Mutating a minibinder against a coil containing protein

The target is a coil containing protein from unclassified Caudoviricetes, or possibly one domain of it.

Target sequence: MKTREEKLEQALKDVKLDCEKVIQNLVNTGCDEAWSIVKLNNMIQDVDDSLKPECLNCHGDGYILDTDDNEWPCPECP

Starting binder sequence: SSLFDIKFKLEKIIESMREKNLKDEDELKEIIDNLSDDELNAGWKYAVSKLEEAIEEKKKGKGTDPKDLFAAISVFIIILEKLIPKLIIRLLKN

Backbone model:
């Protein structure tokens, strides 16, 4: 039995699979205009970002601090 | 809520956007904002299906103009782009 949250997560995973299949279809048919591929990849990234748990390295900040308090992109986050 | 009603509304909007009627973008947003979770998911699957149909129609030599190919495919990509944030927002607000 799935909660509403679990159903929405599965729907988003299915959305990612659909986007990947559409990209493959565009490439296979020669319809792979750059704009279309970028938009579909952005949708995939949006899904991935929405499904990722909070990063244990940066605790969701997206950056880490060195010993001099300089910010660096979190190496565990894309 | 009826999946056939959503399909019909999306078909009308898709056809109107191909004619470049900008007023239908606001109508599309209102329709999407009022969809249930199941309707939103069904609308996504419908839009993907129509995008794949557009790709196949163009491949069969309907036209050789790259602008026509881009326009036919881009309408459905725009629709998908409007649907996905709503699903994400519902997950994050759950």
């Amino acid at each position: 039995m799935k909660t509403r949250e679990e159903k929405l997560e599965q729907a988003l995973k299915d959305v990612k699979l659909d986007c990947e299949k559409v990209i493959q279809n565009l490439v296979n048919t020669g319809c792979d205009e750059a704009w279309s591929i970028v938009k579909l990849n952005n949708m995939i990234q949006d899904v991935d970002d929405s499904l990722k748990p909070e990063c244990l390295n940066c605790h969701g900040d997206g950056y880490i601090l060195d010993t001099d308090d300089n910010e660096w992109p979190c190496p565990e986050c894309p | 809520s009826s999946l056939f009603d959503i399909k019909f509304k999306l078909e009308k909007i898709i056809e109107s956007m191909r004619e470049k009627n900008l007023k239908d973008e606001d109508e599309l947003k209102e329709i999407i904002d009022n969809l249930s979770d199941d309707e939103l998911n069904a609308g996504w699957k419908y839009a993907v299906s129509k995008l794949e149909e557009a790709i196949e129609e163009k491949k069969k030599g309907k036209g050789t103009d790259p602008k026509d190919l881009f326009a036919a495919i881009s309408v459905f990509i725009i629709i998908l782009e409007k649907l996905i944030p709503k699903l994400i927002i519902r997950l994050l607000k759950n």

All structures and binding outcomes here are computed, and none has been checked by experiment.

1. The starting design serves as the template, the best design so far. Binder Glu52, which grazes target Val22 and Asn25, is mutated to Met, and Leu87, which rests on target Leu12, to Val. The pair is predicted to diminish binding. Met52 meets target Lys21 and Val22, and Val87 adds Leu8. Those gains may be outweighed elsewhere, as binder Asp37 loses its salt bridge to target Arg4 and binder Leu91 leaves target Leu12.

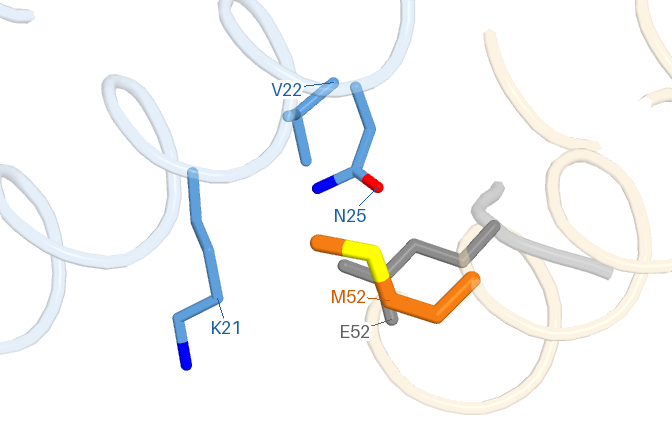
Glu52 to Met beside target Lys21, Val22 and Asn25, with the old side chain gray, the new one orange and target residues blue. The close-ups each come from a single predicted structure, whose polar contacts are dashed; the text counts only contacts that most of the models share.

2. This round changes binder Leu51, which touches target Val22, to Phe, and Leu91, which covers target Leu8 and Leu12, to Ile. Predicted binding is greatly diminished. No reliable complex emerges, so the cause is uncertain, though both mutations keep hydrophobicity while changing shape.

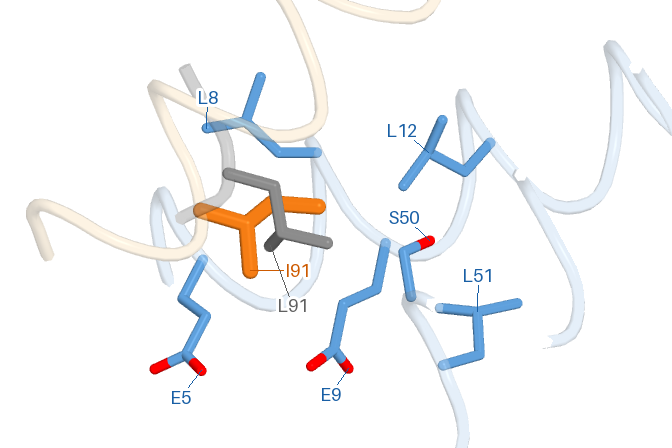
Leu91 to Ile near target Leu8, Glu9 and Leu12.

3. Binder Lys45, salt-bridged to target Asp18, becomes Asn, while Glu52, at the edge of target Val22 and Asn25, becomes Phe. Together they are predicted to diminish binding. The pose is uncertain, but neutral Asn cannot supply the charge pairing, which may contribute.

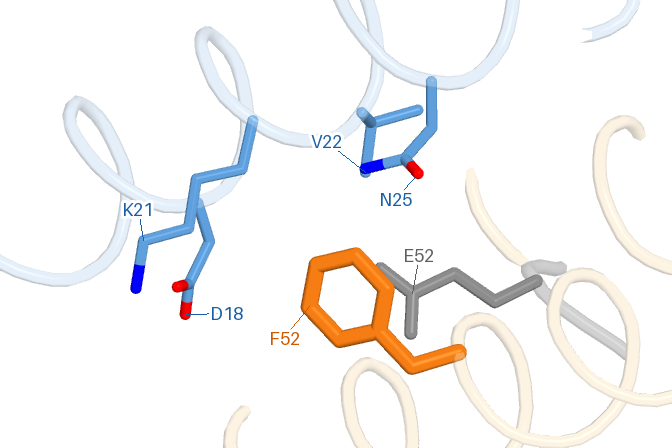
Glu52 to Phe near target Lys21, Val22 and Asn25.

4. The binder's fourth helix receives Ile73 to Tyr, Ile77 to Tyr and Glu81 to Trp. Ile73 contacts target Leu26 and Cys31; Ile77 lies against Trp35, Ser36 and Lys39; and Glu81 pairs with Lys39. The set is predicted to diminish binding sharply. No dependable arrangement is found, perhaps because three rings overcrowd this face.

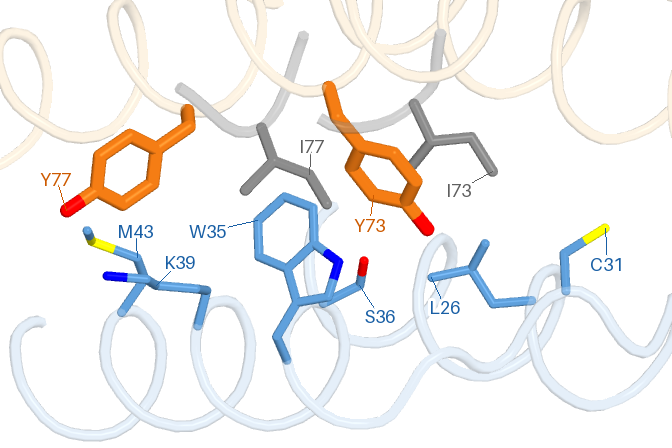
Ile77 to Tyr and Ile73 to Tyr among target Leu26, Cys31, Trp35 and Lys39.

5. Binder Leu87 to Pro and Leu91 to Gln replace side chains that both touch target Leu12, the latter also Leu8. Binding is predicted to be much diminished. The binder cannot be placed with confidence. Proline may disrupt the helix, and polar Gln probably suits the target's leucines poorly.

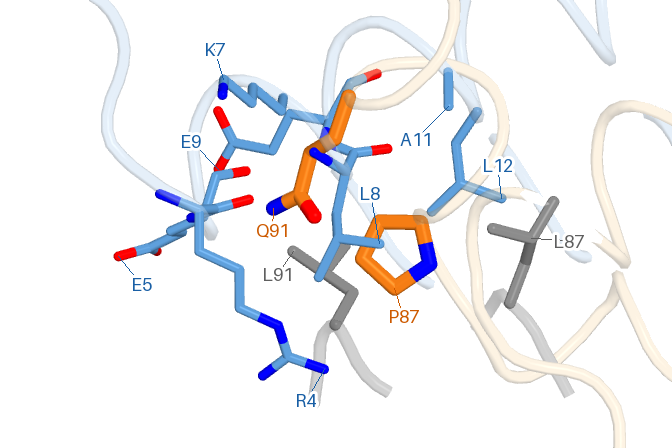
Leu91 to Gln and Leu87 to Pro, overlaid on the template's pose, near target Leu8 and Leu12.

6. The binder's mutations are Glu52 to Ser, Ile77 to Asn and Ile88 to Val. Glu52 skims target Val22 and Asn25, Ile77 meets Trp35, Ser36 and Lys39, and Ile88 meets Leu12, Asp46 and Ser50. The combination is predicted to diminish binding greatly. Its geometry is unresolved, but trimming both isoleucines plausibly removes useful nonpolar surface.

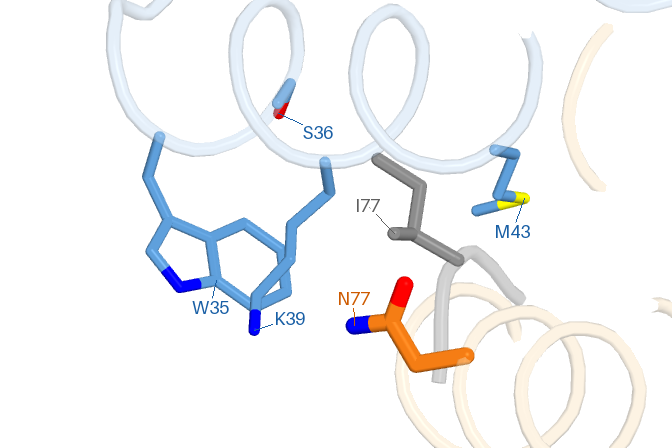
Ile77 to Asn, overlaid on the template's pose, near target Trp35, Ser36 and Lys39.

7. Binder Trp44, which spans target Val15, Asp18, Cys19 and Met43 and hydrogen-bonds to Asp18, becomes Thr. Ile88, against target Leu12, Asp46 and Ser50, becomes Leu. Predicted binding is essentially unchanged, and the template stays. Thr44 keeps only Val15, Leu88 drops Ser50, and binder Ile84 leaves target Val47. Compensation may come from binder Asn41 reaching target Ala11 and binder Lys45 forming a salt bridge with target Asp14.

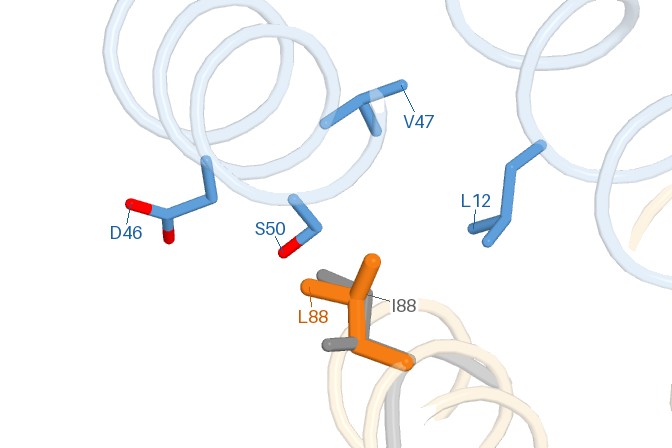
Ile88 to Leu beside target Leu12, Asp46 and Ser50.

8. This round combines binder Glu56 to Tyr, Ile77 to Ala and Glu81 to Tyr. Glu56 has no stable target contact, Ile77 rests on target Trp35, Ser36 and Lys39, and Glu81 pairs with Lys39. These changes are predicted to diminish binding severely. No trustworthy pose results; Ala77 may leave a hollow, although either tyrosine could also interfere.

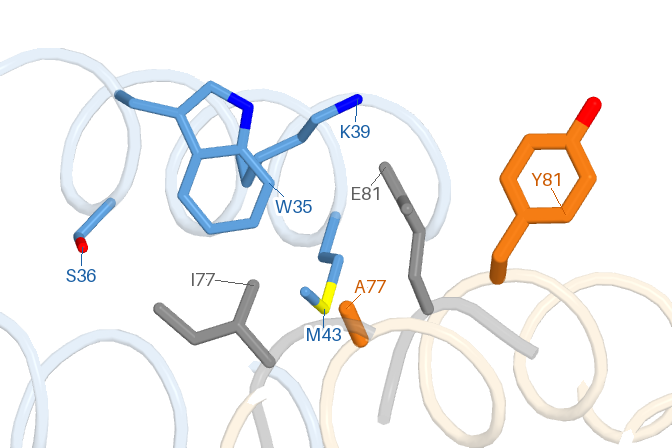
Ile77 to Ala and Glu81 to Tyr, overlaid on the template's pose, near target Trp35, Lys39 and Met43.

9. Binder Ile77, against target Trp35, Ser36 and Lys39, changes to Thr, and Leu91, against target Leu8 and Leu12, to Ile. Predicted binding is strongly diminished. The complex is again ill defined. Thr is smaller and more polar than Ile, but Ile91 also appears in round 2, so either mutation could be responsible.

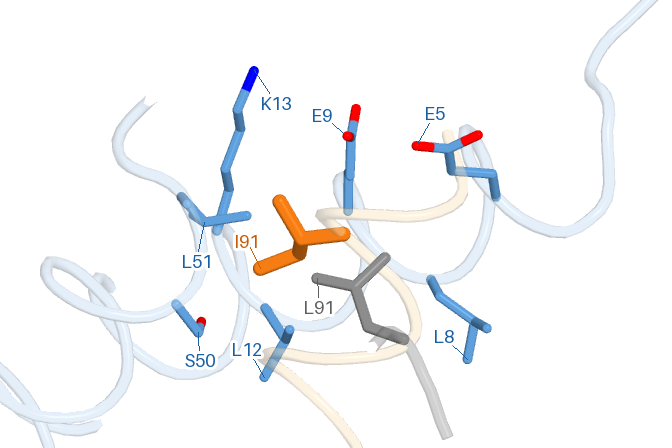
Leu91 to Ile, overlaid on the template's pose, near target Leu8, Glu9 and Leu12.

10. Binder Lys45 to His, Val48 to Phe and Glu81 to Tyr come together. Lys45 and Val48 contact target Asp18, the former through a salt bridge, and Glu81 bridges to target Lys39. The trio is predicted to diminish binding by a wide margin. With no credible pose, the effects of lost charges and added rings cannot be separated.

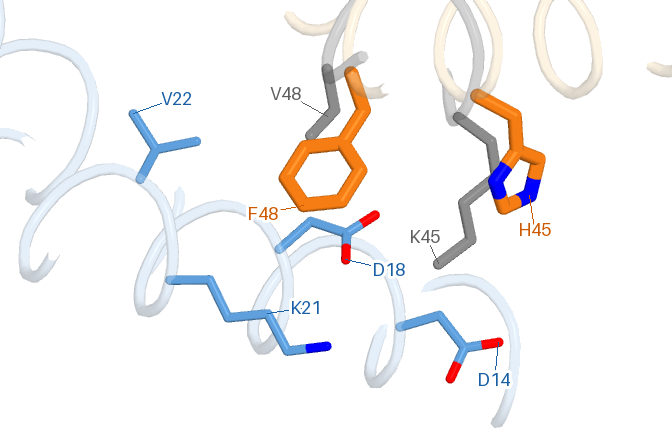
Val48 to Phe and Lys45 to His near target Asp14, Asp18, Lys21 and Val22.

11. Binder Lys59, which leans on target Thr29, becomes Ala, and Glu81, the partner of target Lys39, becomes Leu. This is predicted to diminish binding heavily. The placement is unreliable, but Ala probably cannot reach Thr29, and Leu offers the lysine no polar group.

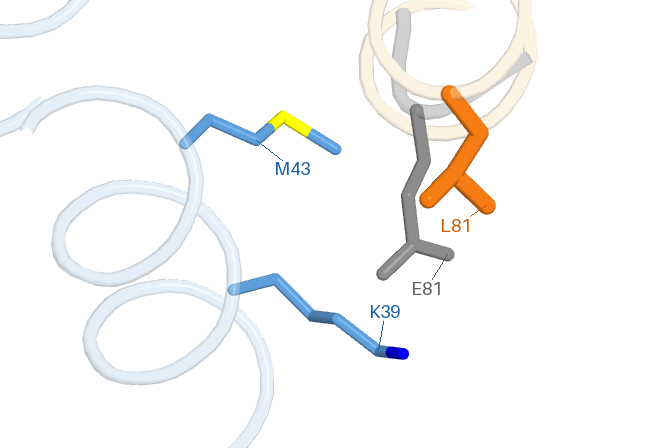
Glu81 to Leu near target Lys39 and Met43.

12. The binder takes Lys45 to Pro, Ile73 to Leu and Leu87 to Val. The old residues contact, respectively, target Asp18, Leu26 with Cys31, and Leu12. The prediction is diminished binding. No firm pose is available, though a proline within the third helix is a plausible liability.

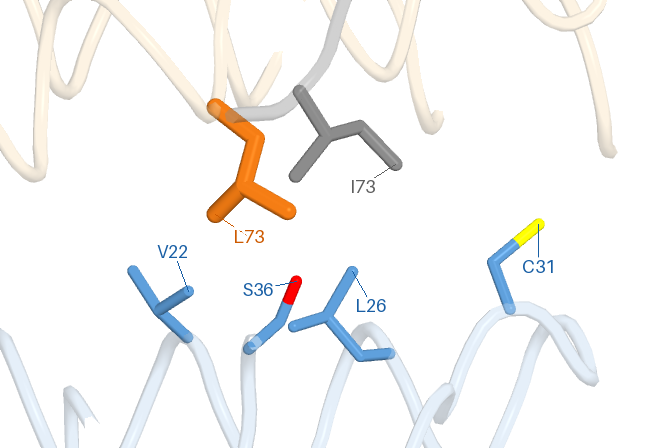
Ile73 to Leu near target Val22, Leu26, Cys31 and Ser36.

13. Binder Lys59, on target Thr29, changes to Arg, and Phe70, on target Glu33 and Trp35, to Tyr. These mutations are predicted to diminish binding. Arg59 retains Thr29, whereas Tyr70 keeps Glu33 but loses Trp35. Parting from that large nonpolar ring may explain the decline.

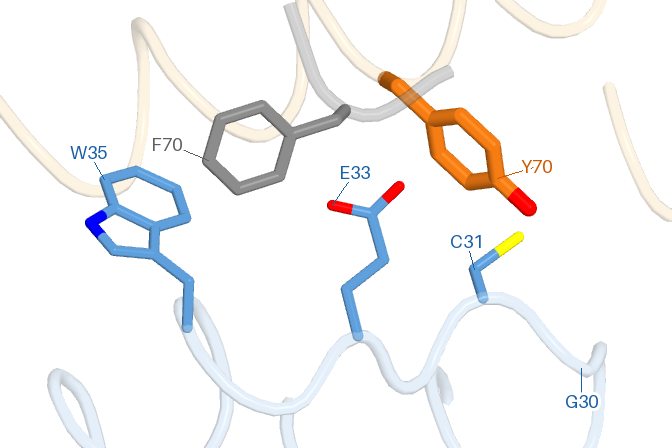
Phe70 to Tyr near target Glu33 and Trp35.

14. Binder Val48, which touches target Asp18, becomes Phe, and Glu81, salt-bridged to target Lys39, becomes Gln. The pair is predicted to boost binding greatly, and both mutations enter the template. Phe48 extends across target Asp18, Lys21 and Val22, while Gln81 only brushes Lys39 and Met43. Binder Glu52 gains a hydrogen bond to target Asn25, and binder Ile73 and Phe76 reach target Trp35 and Asp18, respectively. The Asp37 bridge to target Arg4 disappears, as do the contacts of binder Ile77 with target Trp35 and binder Leu91 with target Leu12. Broader packing by the ring may outweigh these losses, but neither mutation is tested alone, and round 10 shows that Phe48 does not help in every combination.

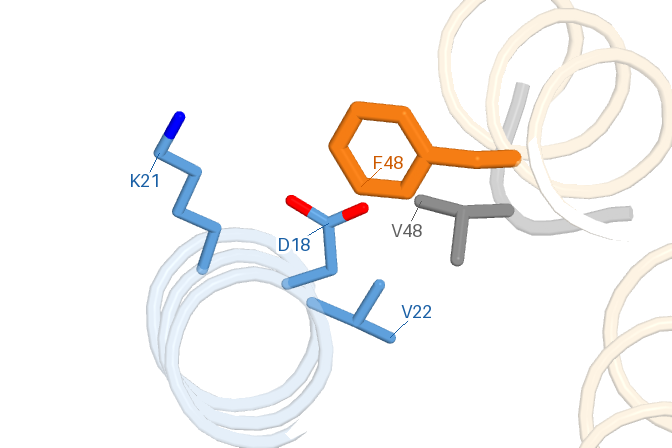
Val48 to Phe beside target Asp18, Lys21 and Val22.

15. The updated template receives Gly61 to Asn, Leu69 to Val and Phe70 to Met. Gly61 sits in a loop without lasting target contact, Leu69 touches target Cys31, and Phe70 now touches only Trp35. The set is predicted to boost binding, and all three are carried forward. Asn61 still makes no steady contact, Val69 keeps Cys31, and Met70 meets both Glu33 and Trp35. Binder Ile73 gains target Leu40, while binder Ile55 loses target Leu26. Slimmer side chains may let the fourth helix settle better, though no single mutation can be credited.

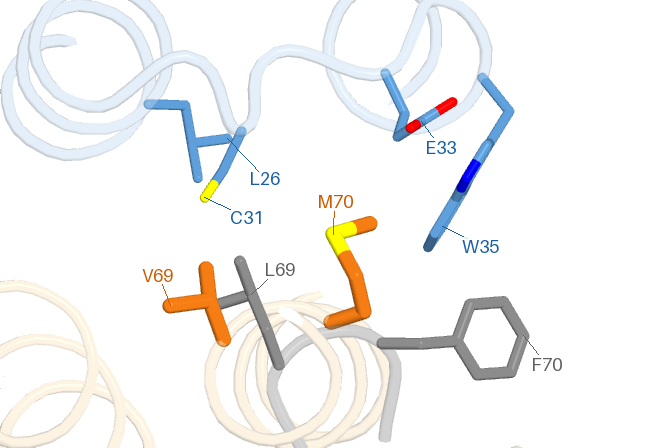
Phe70 to Met and Leu69 to Val near target Cys31, Glu33 and Trp35.

16. Binder Ser2, a loop residue with no persistent target contact, becomes Ile. Ile77, now against target Ser36, Lys39, Leu40 and Met43, becomes Leu. The pair is predicted to diminish binding. Ile2 finds no steady partner, and Leu77 adds Trp35, but binder Ile73 loses target Leu26 and Leu40, and binder Phe76 also loses Leu40. Leucine's different branching may unsettle its neighbors.

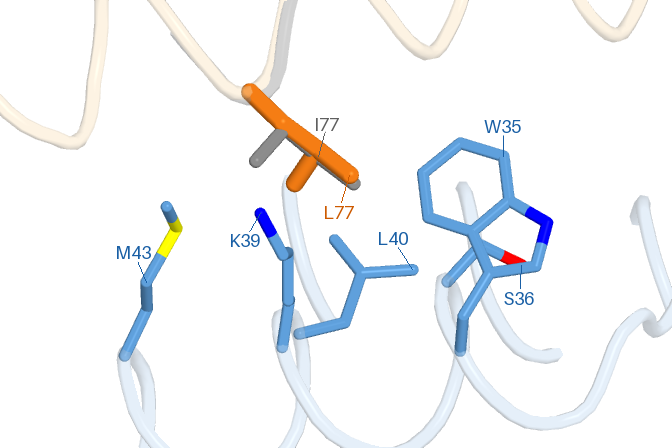
Ile77 to Leu among target Trp35, Ser36, Lys39, Leu40 and Met43.

The best design is that of round 15, carrying Phe48, Asn61, Val69, Met70 and Gln81. It has a confidently modelled interface and is predicted to bind far better than the start.

Final binder sequence: SSLFDIKFKLEKIIESMREKNLKDEDELKEIIDNLSDDELNAGWKYAFSKLEEAIEEKKKNKGTDPKDVMAAISVFIIILQKLIPKLIIRLLKN

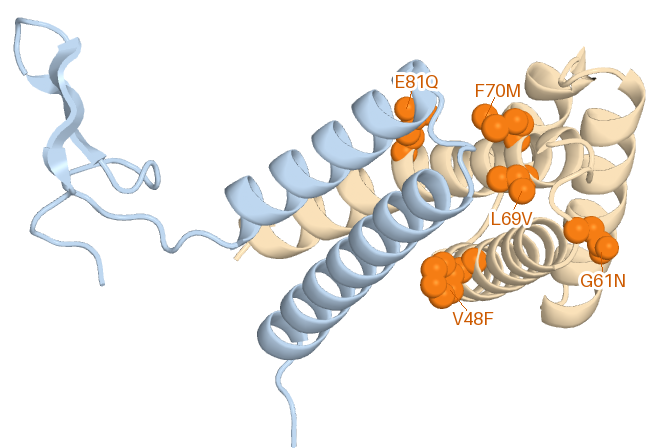
The final complex, with the target pale blue, the binder pale orange and side chains that differ from the start as orange spheres.

The predictions favor a largely hydrophobic face built from the binder's third and fourth helices. They favor an aromatic ring at binder position 48, over target Asp18, Lys21 and Val22, paired with polar, uncharged Gln81. Compact Val69 suits target Cys31, and flexible Met70 suits Trp35. Binder Ile73, Phe76 and Ile77 gather around target Leu40; Leu80 and Ile84 cover Val15 and Met43; and Leu87 and Ile88 cover Leu12. The ring of binder Trp44 and the salt bridges to target Arg4 and Lys39 appear dispensable in some combinations.

The predictions weigh against helix prolines, replacing Ile77 or Leu91, and aromatic or aliphatic residues at position 81. Because every round combines mutations, these preferences remain inferences about individual positions.